# Tracing a minibinder's interface with a Chloroflexota response regulator

The target was a response regulator transcription factor from Chloroflexota.

Target sequence: MKFLVIEDNQQVVRDLSLCLYVRYPQSTIISTGDVEKGMGMLEIETPDLVMVDSSLPNIEILDLITRIREFSDVPLIVLSEGETDMDRARGLETGADEYVTKPFNPLELLAKIKALFRRTLGTGFALERDVYSAGRITVNLTTHEVMLSDKQIRLTPTEFRLLSELVINEGRVLTHRRLLEKVWGPEYVGDLNFTKKYIYRLRQKLGDDPDNPLIIRTERGVGYKLVRTP

Starting binder sequence: SFNGVISAEEFKQFKKAVPITRKILREDGDKLSDEELMKKITEAVAKALKKVGDESIKEFIMDNLEMIFEILKAQ

In silico complex, binder last:
């Protein structure tokens, strides 16, 4: 599990790192006070959760959230000095998942992180297994690890949820409506562009040719199906 | 150093306090009050840090014991 912290106050980074270590002792925590370096780390390191300070120099928090959401749906927590209800509403509407006021309460922060990871799994129901496989693809629902022929591949949280749903239901056609509801939520039902965008990304990361797919099959007008390869 | 945020020595000593706290919670958590547990944890960690010569490192660890206790107790 990997956390990215974009924060220029070293005391805050220290406090976060200690708090996260106690709950997630095997996690990796990467941090920077530089927005551009942080954006690069987000792209290259593919963290499971991002925390950003609302008061970073030379950028407005709403612009930073917008930049992150242009290419990532990673769980995003904003660390604030004390925001108004309007500021919080704007940030959440722009794409932040949670706000945490500094100085933070460790139990509150960890509870919010746990809740965001629970949403990533998209069920809340007991699944039969922690590990599911379809051909060369193995998905671990507990660790969020994905293997393709013994090589670990890195997925965004939304890509992971989408692939997991397809692997769990291997051989079944999952409708556009079901995928949108399970992966993004019921408010996104009917927006086919989200599904197409993420299917294209998954195909590329799995080595599945988008022009002649053999793993993730399109069932035109219906949805998508994951097929076990020989 | 841990990104220059936490020194390597600070983090090394912090890592020792976690299993001490977990062990005491496991063994005495049902028998002692929170106040008694914290006192026992503080004494055990202070003993484990006795050979650490840097008083700022000892102070750093002690300042964080309540956080460790509350997080582990909530698990």
């Amino acid at each position: 599990m990997k956390f990215l912290v974009i924060e220029d106050n070293q005391q805050v980074v220290r406090d976060l790192s200690l708090c996260l270590y106690v709950r997630y002792p095997q996690s990796t925590i990467i941090s920077t006070g530089d927005v551009e370096k942080g954006m690069g780390m987000l792209e290259i390191e593919t963290p499971d959760l991002v925390m950003v300070d609302s008061s970073l120099p030379n950028i407005e928090i709403l612009d930073l959230i917008t930049r992150i959401r242009e290419f990532s749906d990673v769980p995003l927590i904003v660390l604030s000095e004390g925001e108004t209800d309007m500021d919080r509403a704007r940030g959440l509407e722009t794409g932040a998942d949670e706000y945490v006021t500094k100085p933070f309460n460790p139990l509150e922060l960890l509870a919010k992180i746990k809740a965001l990871f629970r949403r990533t799994l998209g069920t809340g129901f007991a699944l039969e297994r922690d590990v599911y496989s379809a051909g060369r693809i193995t998905v671990n629902l507990t660790t969020h690890e994905v293997m393709l022929s013994d090589k670990q591949i890195r997925l965004t949280p939304t890509e992971f949820r989408l692939l997991s749903e397809l692997v769990i239901n291997e051989g079944r056609v999952l409708t556009h409506r079901r995928l949108l509801e399970k992966v993004w939520g019921p408010e996104y039902v009917g927006d086919l562009n989200f599904t197409k965008k993420y299917i294209y990304r998954l195909r590329q990361k799995l080595g599945d040719d988008p022009d002649n797919p053999l793993i993730i099959r399109t069932e035109r007008g219906v949805g998508y199906k994951l097929v076990r390869t020989p | 150093s841990f990104n220059g945020v936490i020194s390597a020595e600070e983090f090394k000593q912090f890592k020792k306090a976690v299993p001490i706290t977990r062990k005491i919670l496991r063994e005495d958590g049902d028998k002692l009050s929170d106040e008694e547990l914290m006192k026992k944890i503080t004494e055990a960690v202070a003993k484990a840090l006795k050979k650490v010569g840097d008083e700022s490192i000892k102070e750093f660890i002690m300042d964080n014991l309540e956080m460790i206790f509350e997080i582990l107790k909530a698990q």

All structures and binding effects described here were computed, and none was measured.

## The N-terminal loop and the helical face

Trial 1 made the binder edits V5G/I68M, which were predicted to be tolerated, with no clear change in binding. In the N-terminal loop, V5 had rested against target V13 and R14, whereas glycine offered only a backbone hydrogen bond to R14. On helix 3, methionine reached target V22, which I68 had only grazed. Binder N64 also met target L18, while binder N3 lost its hydrogen bond to target S31. Gains and losses may have cancelled, and the starting design remained the baseline.

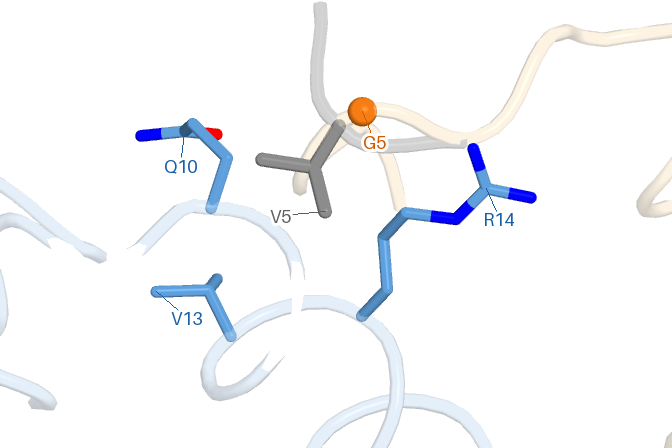
V5G beside target Q10, V13 and R14, with the old side chain in gray, the new residue in orange and target residues in blue. Only one of the repeated predictions is pictured each time, with dashes for its possible hydrogen bonds; some don't hold up in repeat predictions, and the text doesn't count them.

Trial 2, K15Y/M67Y, was predicted to be severely damaging. K15 on helix 1 had lain against target Y21, and M67 on helix 3 against target L18, C19 and P106. The edited binder could not be placed reliably, so there were no new contacts to interpret. Crowding by either ring was only a possibility, and both edits were dropped.

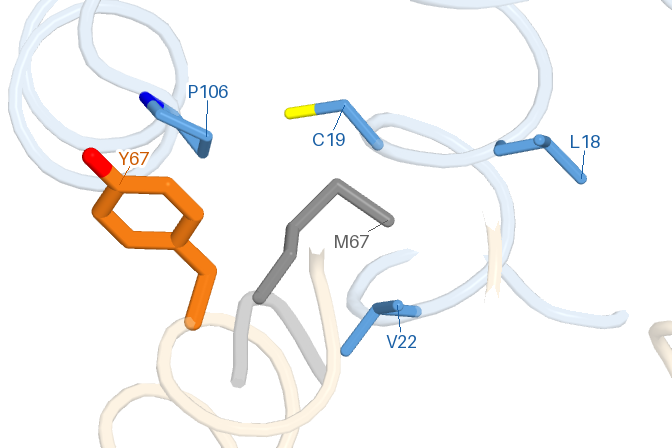
M67Y with target L18, C19, V22 and P106.

For trial 3, F2P/F60L, the predicted effect was positive, and the pair entered the baseline. Loop residue F2 had leaned on target S17, while proline only brushed S17 and I29. On helix 3, leucine made lighter contact with target R14 and L18 than F60 had. Binder N3 also lost its hydrogen bond to target S31. These thinner contacts did not explain the gain, though proline might have helped by restricting the loop's motion.

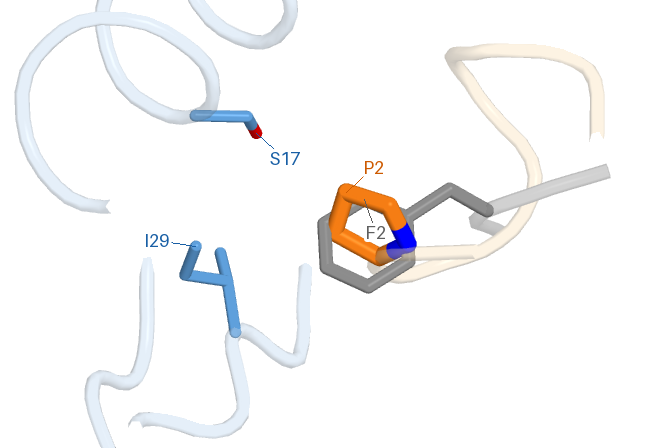
F2P near target S17 and I29, with the old binder laid onto the new pose.

Trial 4 introduced N3W alone and was predicted to diminish binding. The loop asparagine, which in this baseline hydrogen-bonded to target S17, gave way to an indole lying against target S17, Y21 and I29. In this version of the loop, the broader contact apparently did not repay the lost polar bond or the cost of fitting a large ring. N3 stayed.

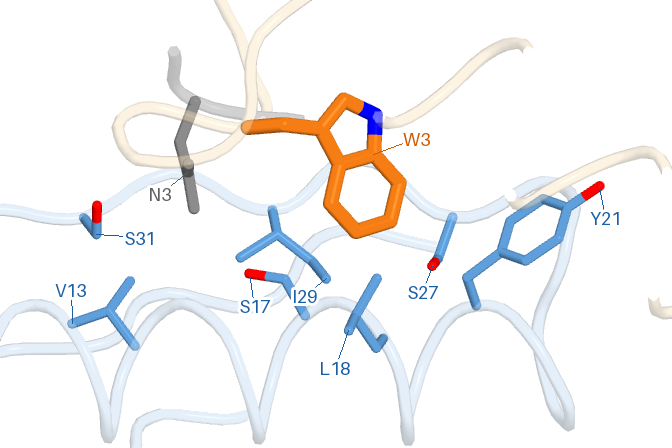
N3W among target residues including S17, Y21 and I29.

Trial 5, G4P/V5G, was computed to be favorable and became the baseline. G4 had made no lasting contact, but proline settled against target V13, I29 and S31, with a backbone hydrogen bond to target S17. Position 5 gave up its side-chain packing and kept its backbone bond to target R14. Binder I6 gained target S17, while binder I71 lost target R23. A rigid proline beside a flexible glycine plausibly shaped the loop to this surface, although their contributions were not separated.

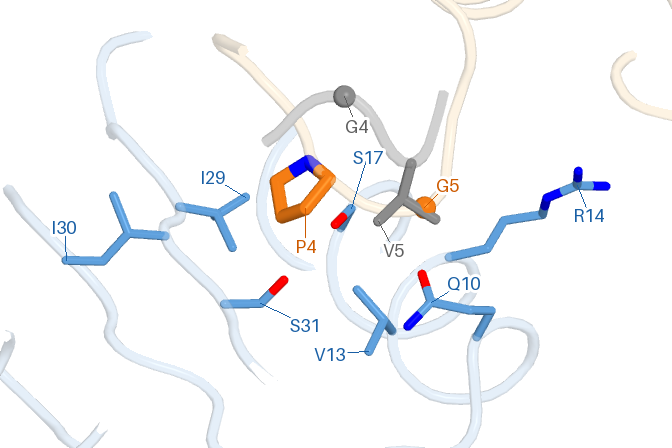
G4P/V5G with target V13, R14, S17, I29 and S31.

In trial 6, P4V/K15I had a strongly negative predicted effect and was discarded. Valine kept much of the loop proline's footprint, including the bond to target S17, but exchanged target I29 for I30. On helix 1, I15 failed to hold target Y21 as lysine had. Binder V18 also left that tyrosine, and binder I6 left target S17. A looser loop, poorer coverage of the tyrosine or both could have been responsible.

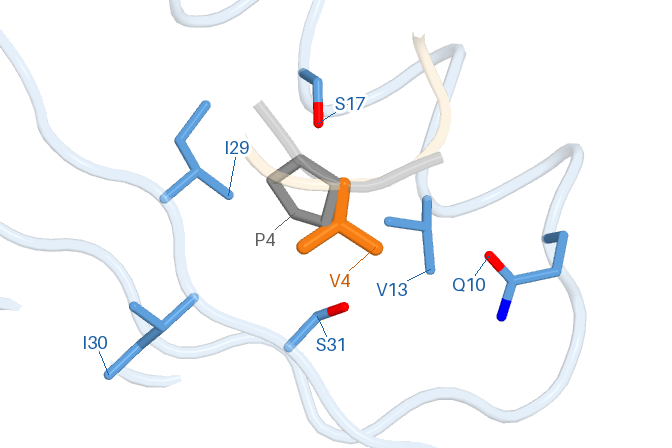
P4V beside target V13, S17, I29, I30 and S31.

Trial 7, N3W/R22K, was predicted to be advantageous, and both edits were carried forward. Binder N3 now only skimmed target S17 and I29, whereas tryptophan spread across target S17, L20, Y21, P25 and I29. On helix 1, R22K removed a marginal contact with target V22. Binder I71 and Q75 picked up target R23, while binder P4, I6 and V18 lost their packing with target V13, R14 and Y21, respectively.

Unlike in trial 4, the asparagine had no hydrogen bond to give up, and the P4/G5 loop may have presented the indole better. That suggested the value of an edit depended on its neighbors, though R22K could also have contributed.

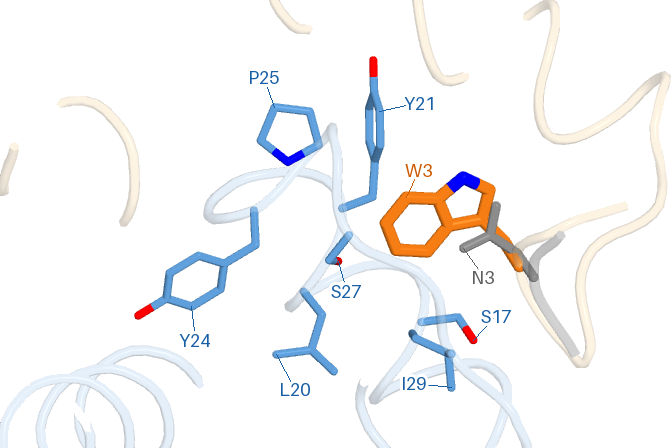
N3W with target residues including S17, L20, Y21, P25 and I29.

## Around target R14 and Y21

Trial 8 placed E10D/F11Y in helix 1 and was predicted to diminish binding sharply. Binder E10 had formed a salt bridge with target R14, which aspartate, one methylene shorter, did not maintain. Y11 only grazed target Y21, where F11 had packed. Binder W3 also shifted from target L20, P25 and I29 toward L18. Two conservative-looking edits thus seemed to disturb both helix and loop, and neither was kept.

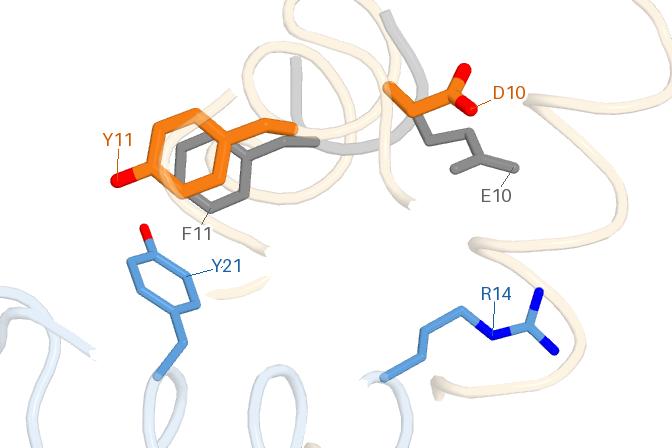
E10D/F11Y opposite target R14 and Y21.

Trial 9, I6L/L60A, was computed to be unfavorable, leaving the baseline unchanged. In the loop, leucine retained target L18 but traded target S17 for R14. On helix 3, alanine scarcely reached target R14, which L60 had lain against. Binder P4 regained target V13. Reduced cover for the arginine's aliphatic stem was one plausible cost, and altered branching at binder position 6 another.

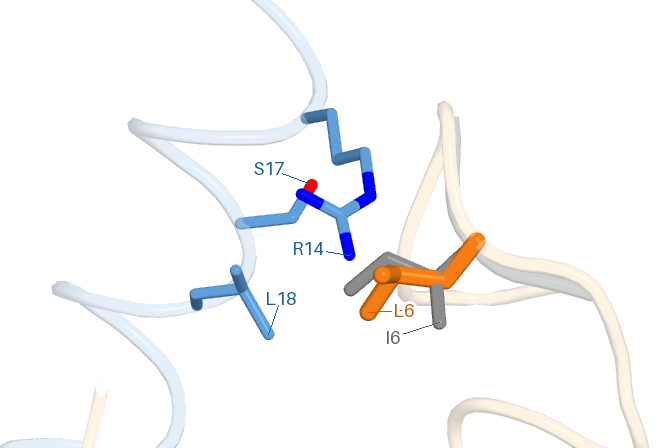
I6L next to target R14, S17 and L18.

With K15N/Q75E in trial 10, the predicted effect was strongly negative, and the pair was dropped. On helix 1, asparagine replaced lysine's packing against target Y21 with a hydrogen bond. At the binder's C-terminus, glutamate kept glutamine's contact with target R23 and added a salt bridge. New polar bonds must compete with water, so they may have offered little in exchange for the lysine's long chain lying against an aromatic ring.

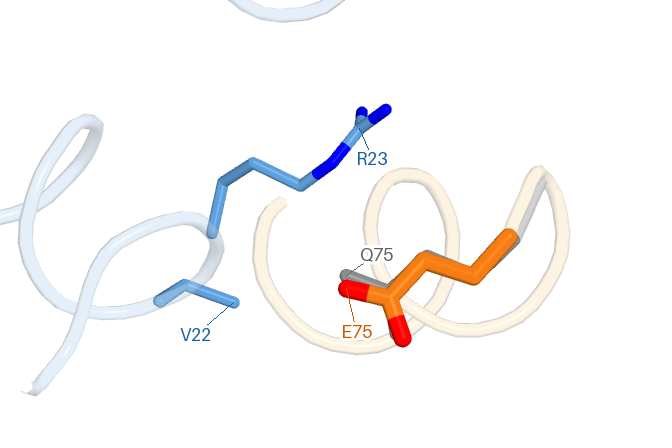
Q75E near target V22 and R23.

Trial 11 made the single edit F11M, which was predicted to boost binding and joined the baseline. Methionine on helix 1 packed against target Y21, as phenylalanine had, and the contact changes appeared in the loop. Binder P2 gained target T28 and a backbone-to-backbone hydrogen bond with target I29. Binder P4 recovered target V13, although binder I6 lost target S17. The credit here belonged to one edit, whose flexible side chain perhaps let the loop seat more closely while still covering the tyrosine.

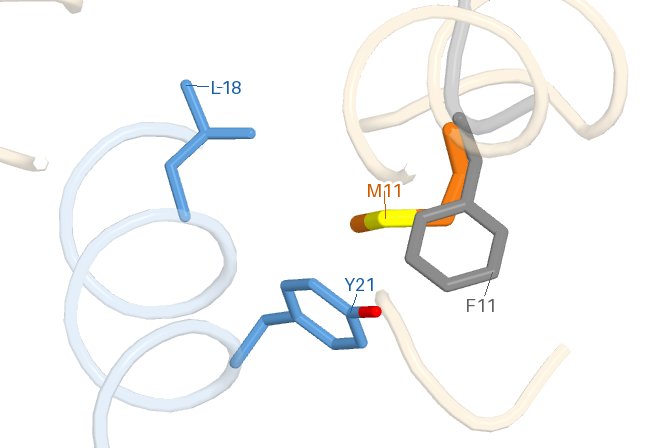
F11M beside target L18 and Y21.

Trial 12, I6E/M11I, was computed to be highly unfavorable and was not retained. Loop residue I6 had packed against target R14 and L18, but glutamate made only glancing contact, with no salt bridge despite the nearby arginine. On helix 1, isoleucine lost methionine's hold on target Y21. Binder P2 came away from target T28 and I29, and binder W3 from target L20. Charge beside a leucine and shorter reach at binder position 11 were both likely liabilities.

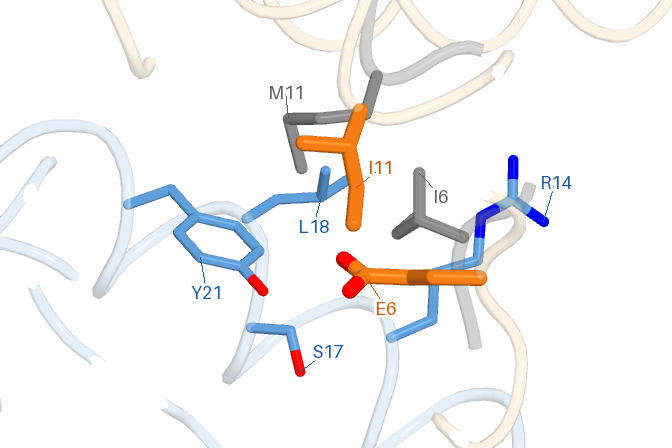
I6E/M11I with target R14, S17, L18 and Y21.

## Helix 3 and the loop's edge

The edits in trial 13, M11G/E70N, were predicted to be very damaging, so the baseline stood. Glycine left helix 1 without a side chain there to meet target Y21, and it generally destabilizes helices. On helix 3, the shorter asparagine hardly reached target L107, where E70 had rested. Binder P2 lost target T28, and binder W3 lost target S17 and L20. New contacts from binder W3 and L60 to target L18 apparently could not compensate.

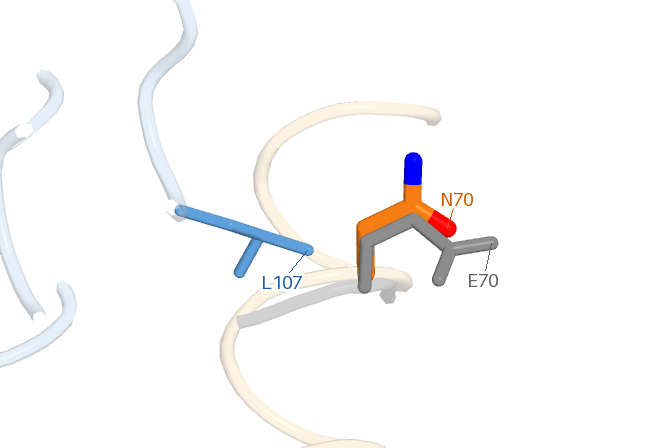
E70N next to target L107.

Trial 14, W3H/I6V, was predicted to be tolerated, with binding about level, and did not replace the baseline. Histidine kept only target Y21 from the tryptophan's broad footprint, while valine preserved the loop's packing with target R14 and L18. The contacts did not explain why so much could be shed at no evident cost. The result cautioned against crediting the whole predicted gain in trial 7 to the indole's size.

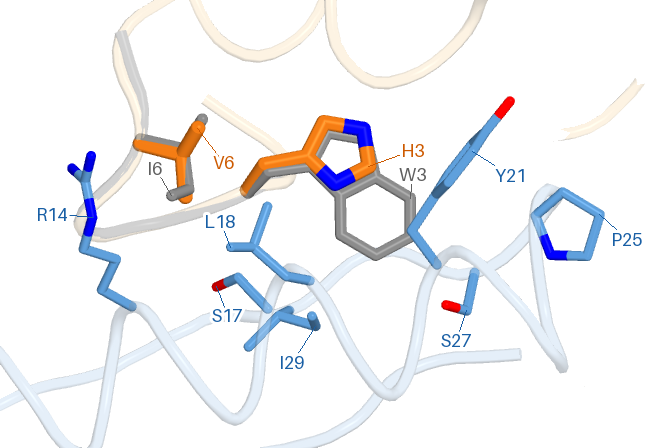
W3H/I6V among target residues including R14, S17, L18, Y21 and I29.

In trial 15, M67F/Q75L was predicted to diminish binding greatly and was set aside. Phenylalanine on helix 3 still met target L18, C19 and P106, and the terminal leucine still met target R23. Farther away, binder P4, I6 and F14 lost target V13, R14 and Y21, respectively, while binder I6 gained target S17 and binder N64 gained target L18. A rigid ring might have shifted the binder's seating, although leucine beside a charged arginine could also have been a poor match.

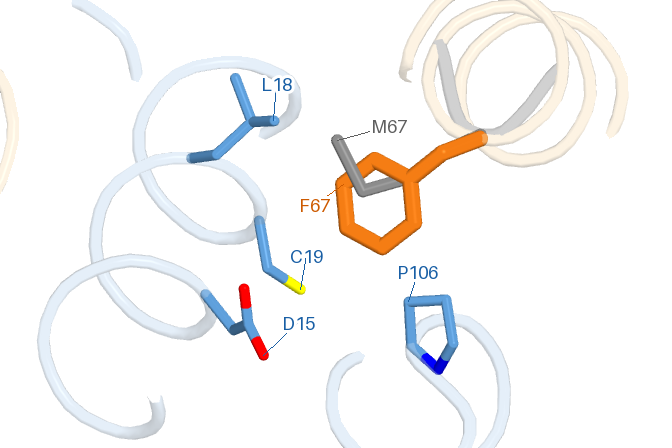
M67F with target D15, L18, C19 and P106, with the old binder superimposed on the new pose.

Trial 16, W3R/I71V, had a negative predicted effect, and neither edit was carried forward. In the loop, arginine kept the packing with target S17, Y21 and I29, though not L20 or P25. It added hydrogen bonds to the target backbone at Y24, P25 and S27, and to the S27 side chain. On helix 3, valine retained target V22 and L110 but lost R23. Binder M67 gained target V22, while binder P2 lost target T28 and its backbone bond to I29. Desolvating the arginine, loosening the loop's tip or trimming the helix contact may have outweighed the new bonds.

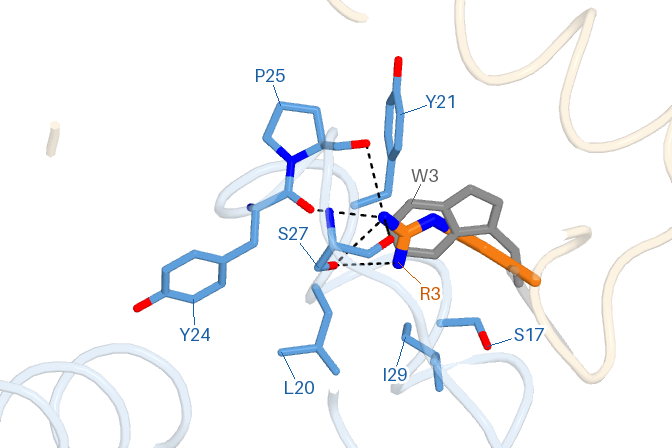
W3R beside target residues including S17, Y21, Y24, P25, S27 and I29.

Trial 17 combined K15I/M67I, which was computed to be strongly unfavorable and was dropped. This time I15 on helix 1 did maintain contact with target Y21. On helix 3, however, I67 kept only target P106, losing L18 and C19. Binder I71 picked up target C19 and P106, binder I6 moved from target R14 to S17, and binder P2 lost target T28. Isoleucine seemed unable to match methionine's reach, but K15I had also featured in trial 6 and remained a suspect.

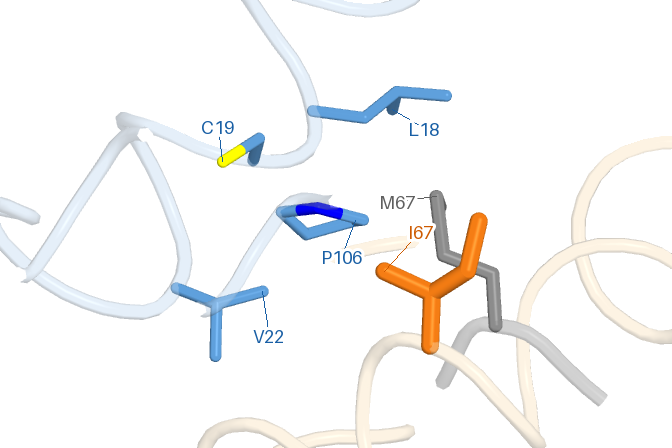
M67I with target L18, C19, V22 and P106.

For trial 18, I68V, the predicted effect was roughly neutral, and the baseline kept isoleucine. The smaller helix 3 residue only brushed target V22, against which I68 had packed. Binder I71 gained target C19 and P106, while binder E10 lost its salt bridge to target R14 and binder E70 lost target L107. Those lost contacts therefore seemed replaceable, at least when packing increased elsewhere.

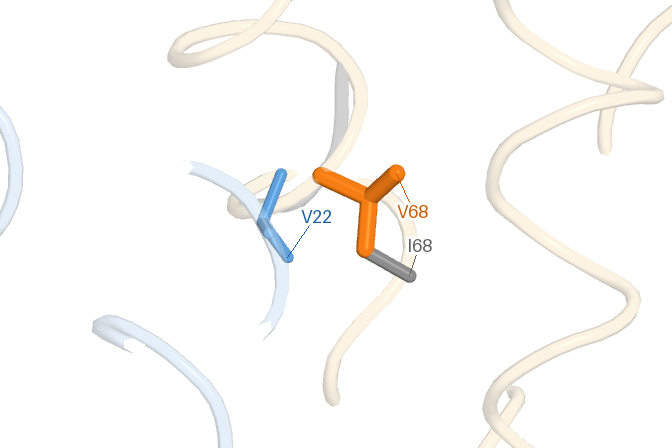
I68V near target V22, with the old binder overlaid on the new pose.

## The whole interface

The best design overall came from trial 11 and carried F2P/N3W/G4P/V5G/F11M/R22K/F60L. Relative to the start, the predicted effect was strongly positive, and the interface was modelled with confidence.

Final binder sequence: SPWPGISAEEMKQFKKAVPITKKILREDGDKLSDEELMKKITEAVAKALKKVGDESIKELIMDNLEMIFEILKAQ

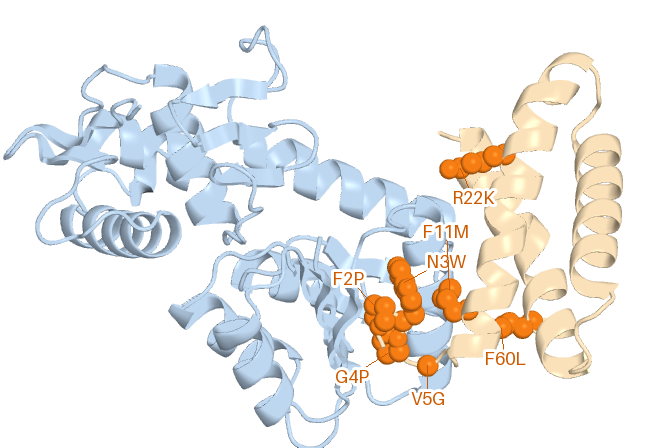
The final complex, with the target in pale blue, the binder in pale orange and side chains that differ from the start as orange spheres.

The predictions favored a binder that surrounded the target helix running from V13 to R23 and laid a loop against the neighboring strand. In that loop, P2 and P4 supplied packing and backbone hydrogen bonds to target I29 and S17, respectively, with glycine following at position 5. Position 3 accepted tryptophan or histidine once P4/G5 was present, and position 6 suited a beta-branched hydrophobe, isoleucine or valine, against target R14 and L18.

On helix 1, the favored arrangement enclosed target Y21 with binder F14, V18 and the long, flexible chains of M11 and K15, while binder E10 reached target R14. On helix 3, it placed leucine at 60 against target R14 and methionine at 67 against target L18, C19 and P106. The binder's aliphatic I68, I71 and L72 covered target V22, with valine tolerated at 68, and binder E70 and Q75 met target L107 and R23.

The predictions argued against replacing binder K15 or M67, shortening E10, putting charge at position 6, or using glycine, isoleucine or tyrosine at 11, although all of these warnings came from paired edits. Overall, they favored preserving a close fit over adding polar bonds at its expense.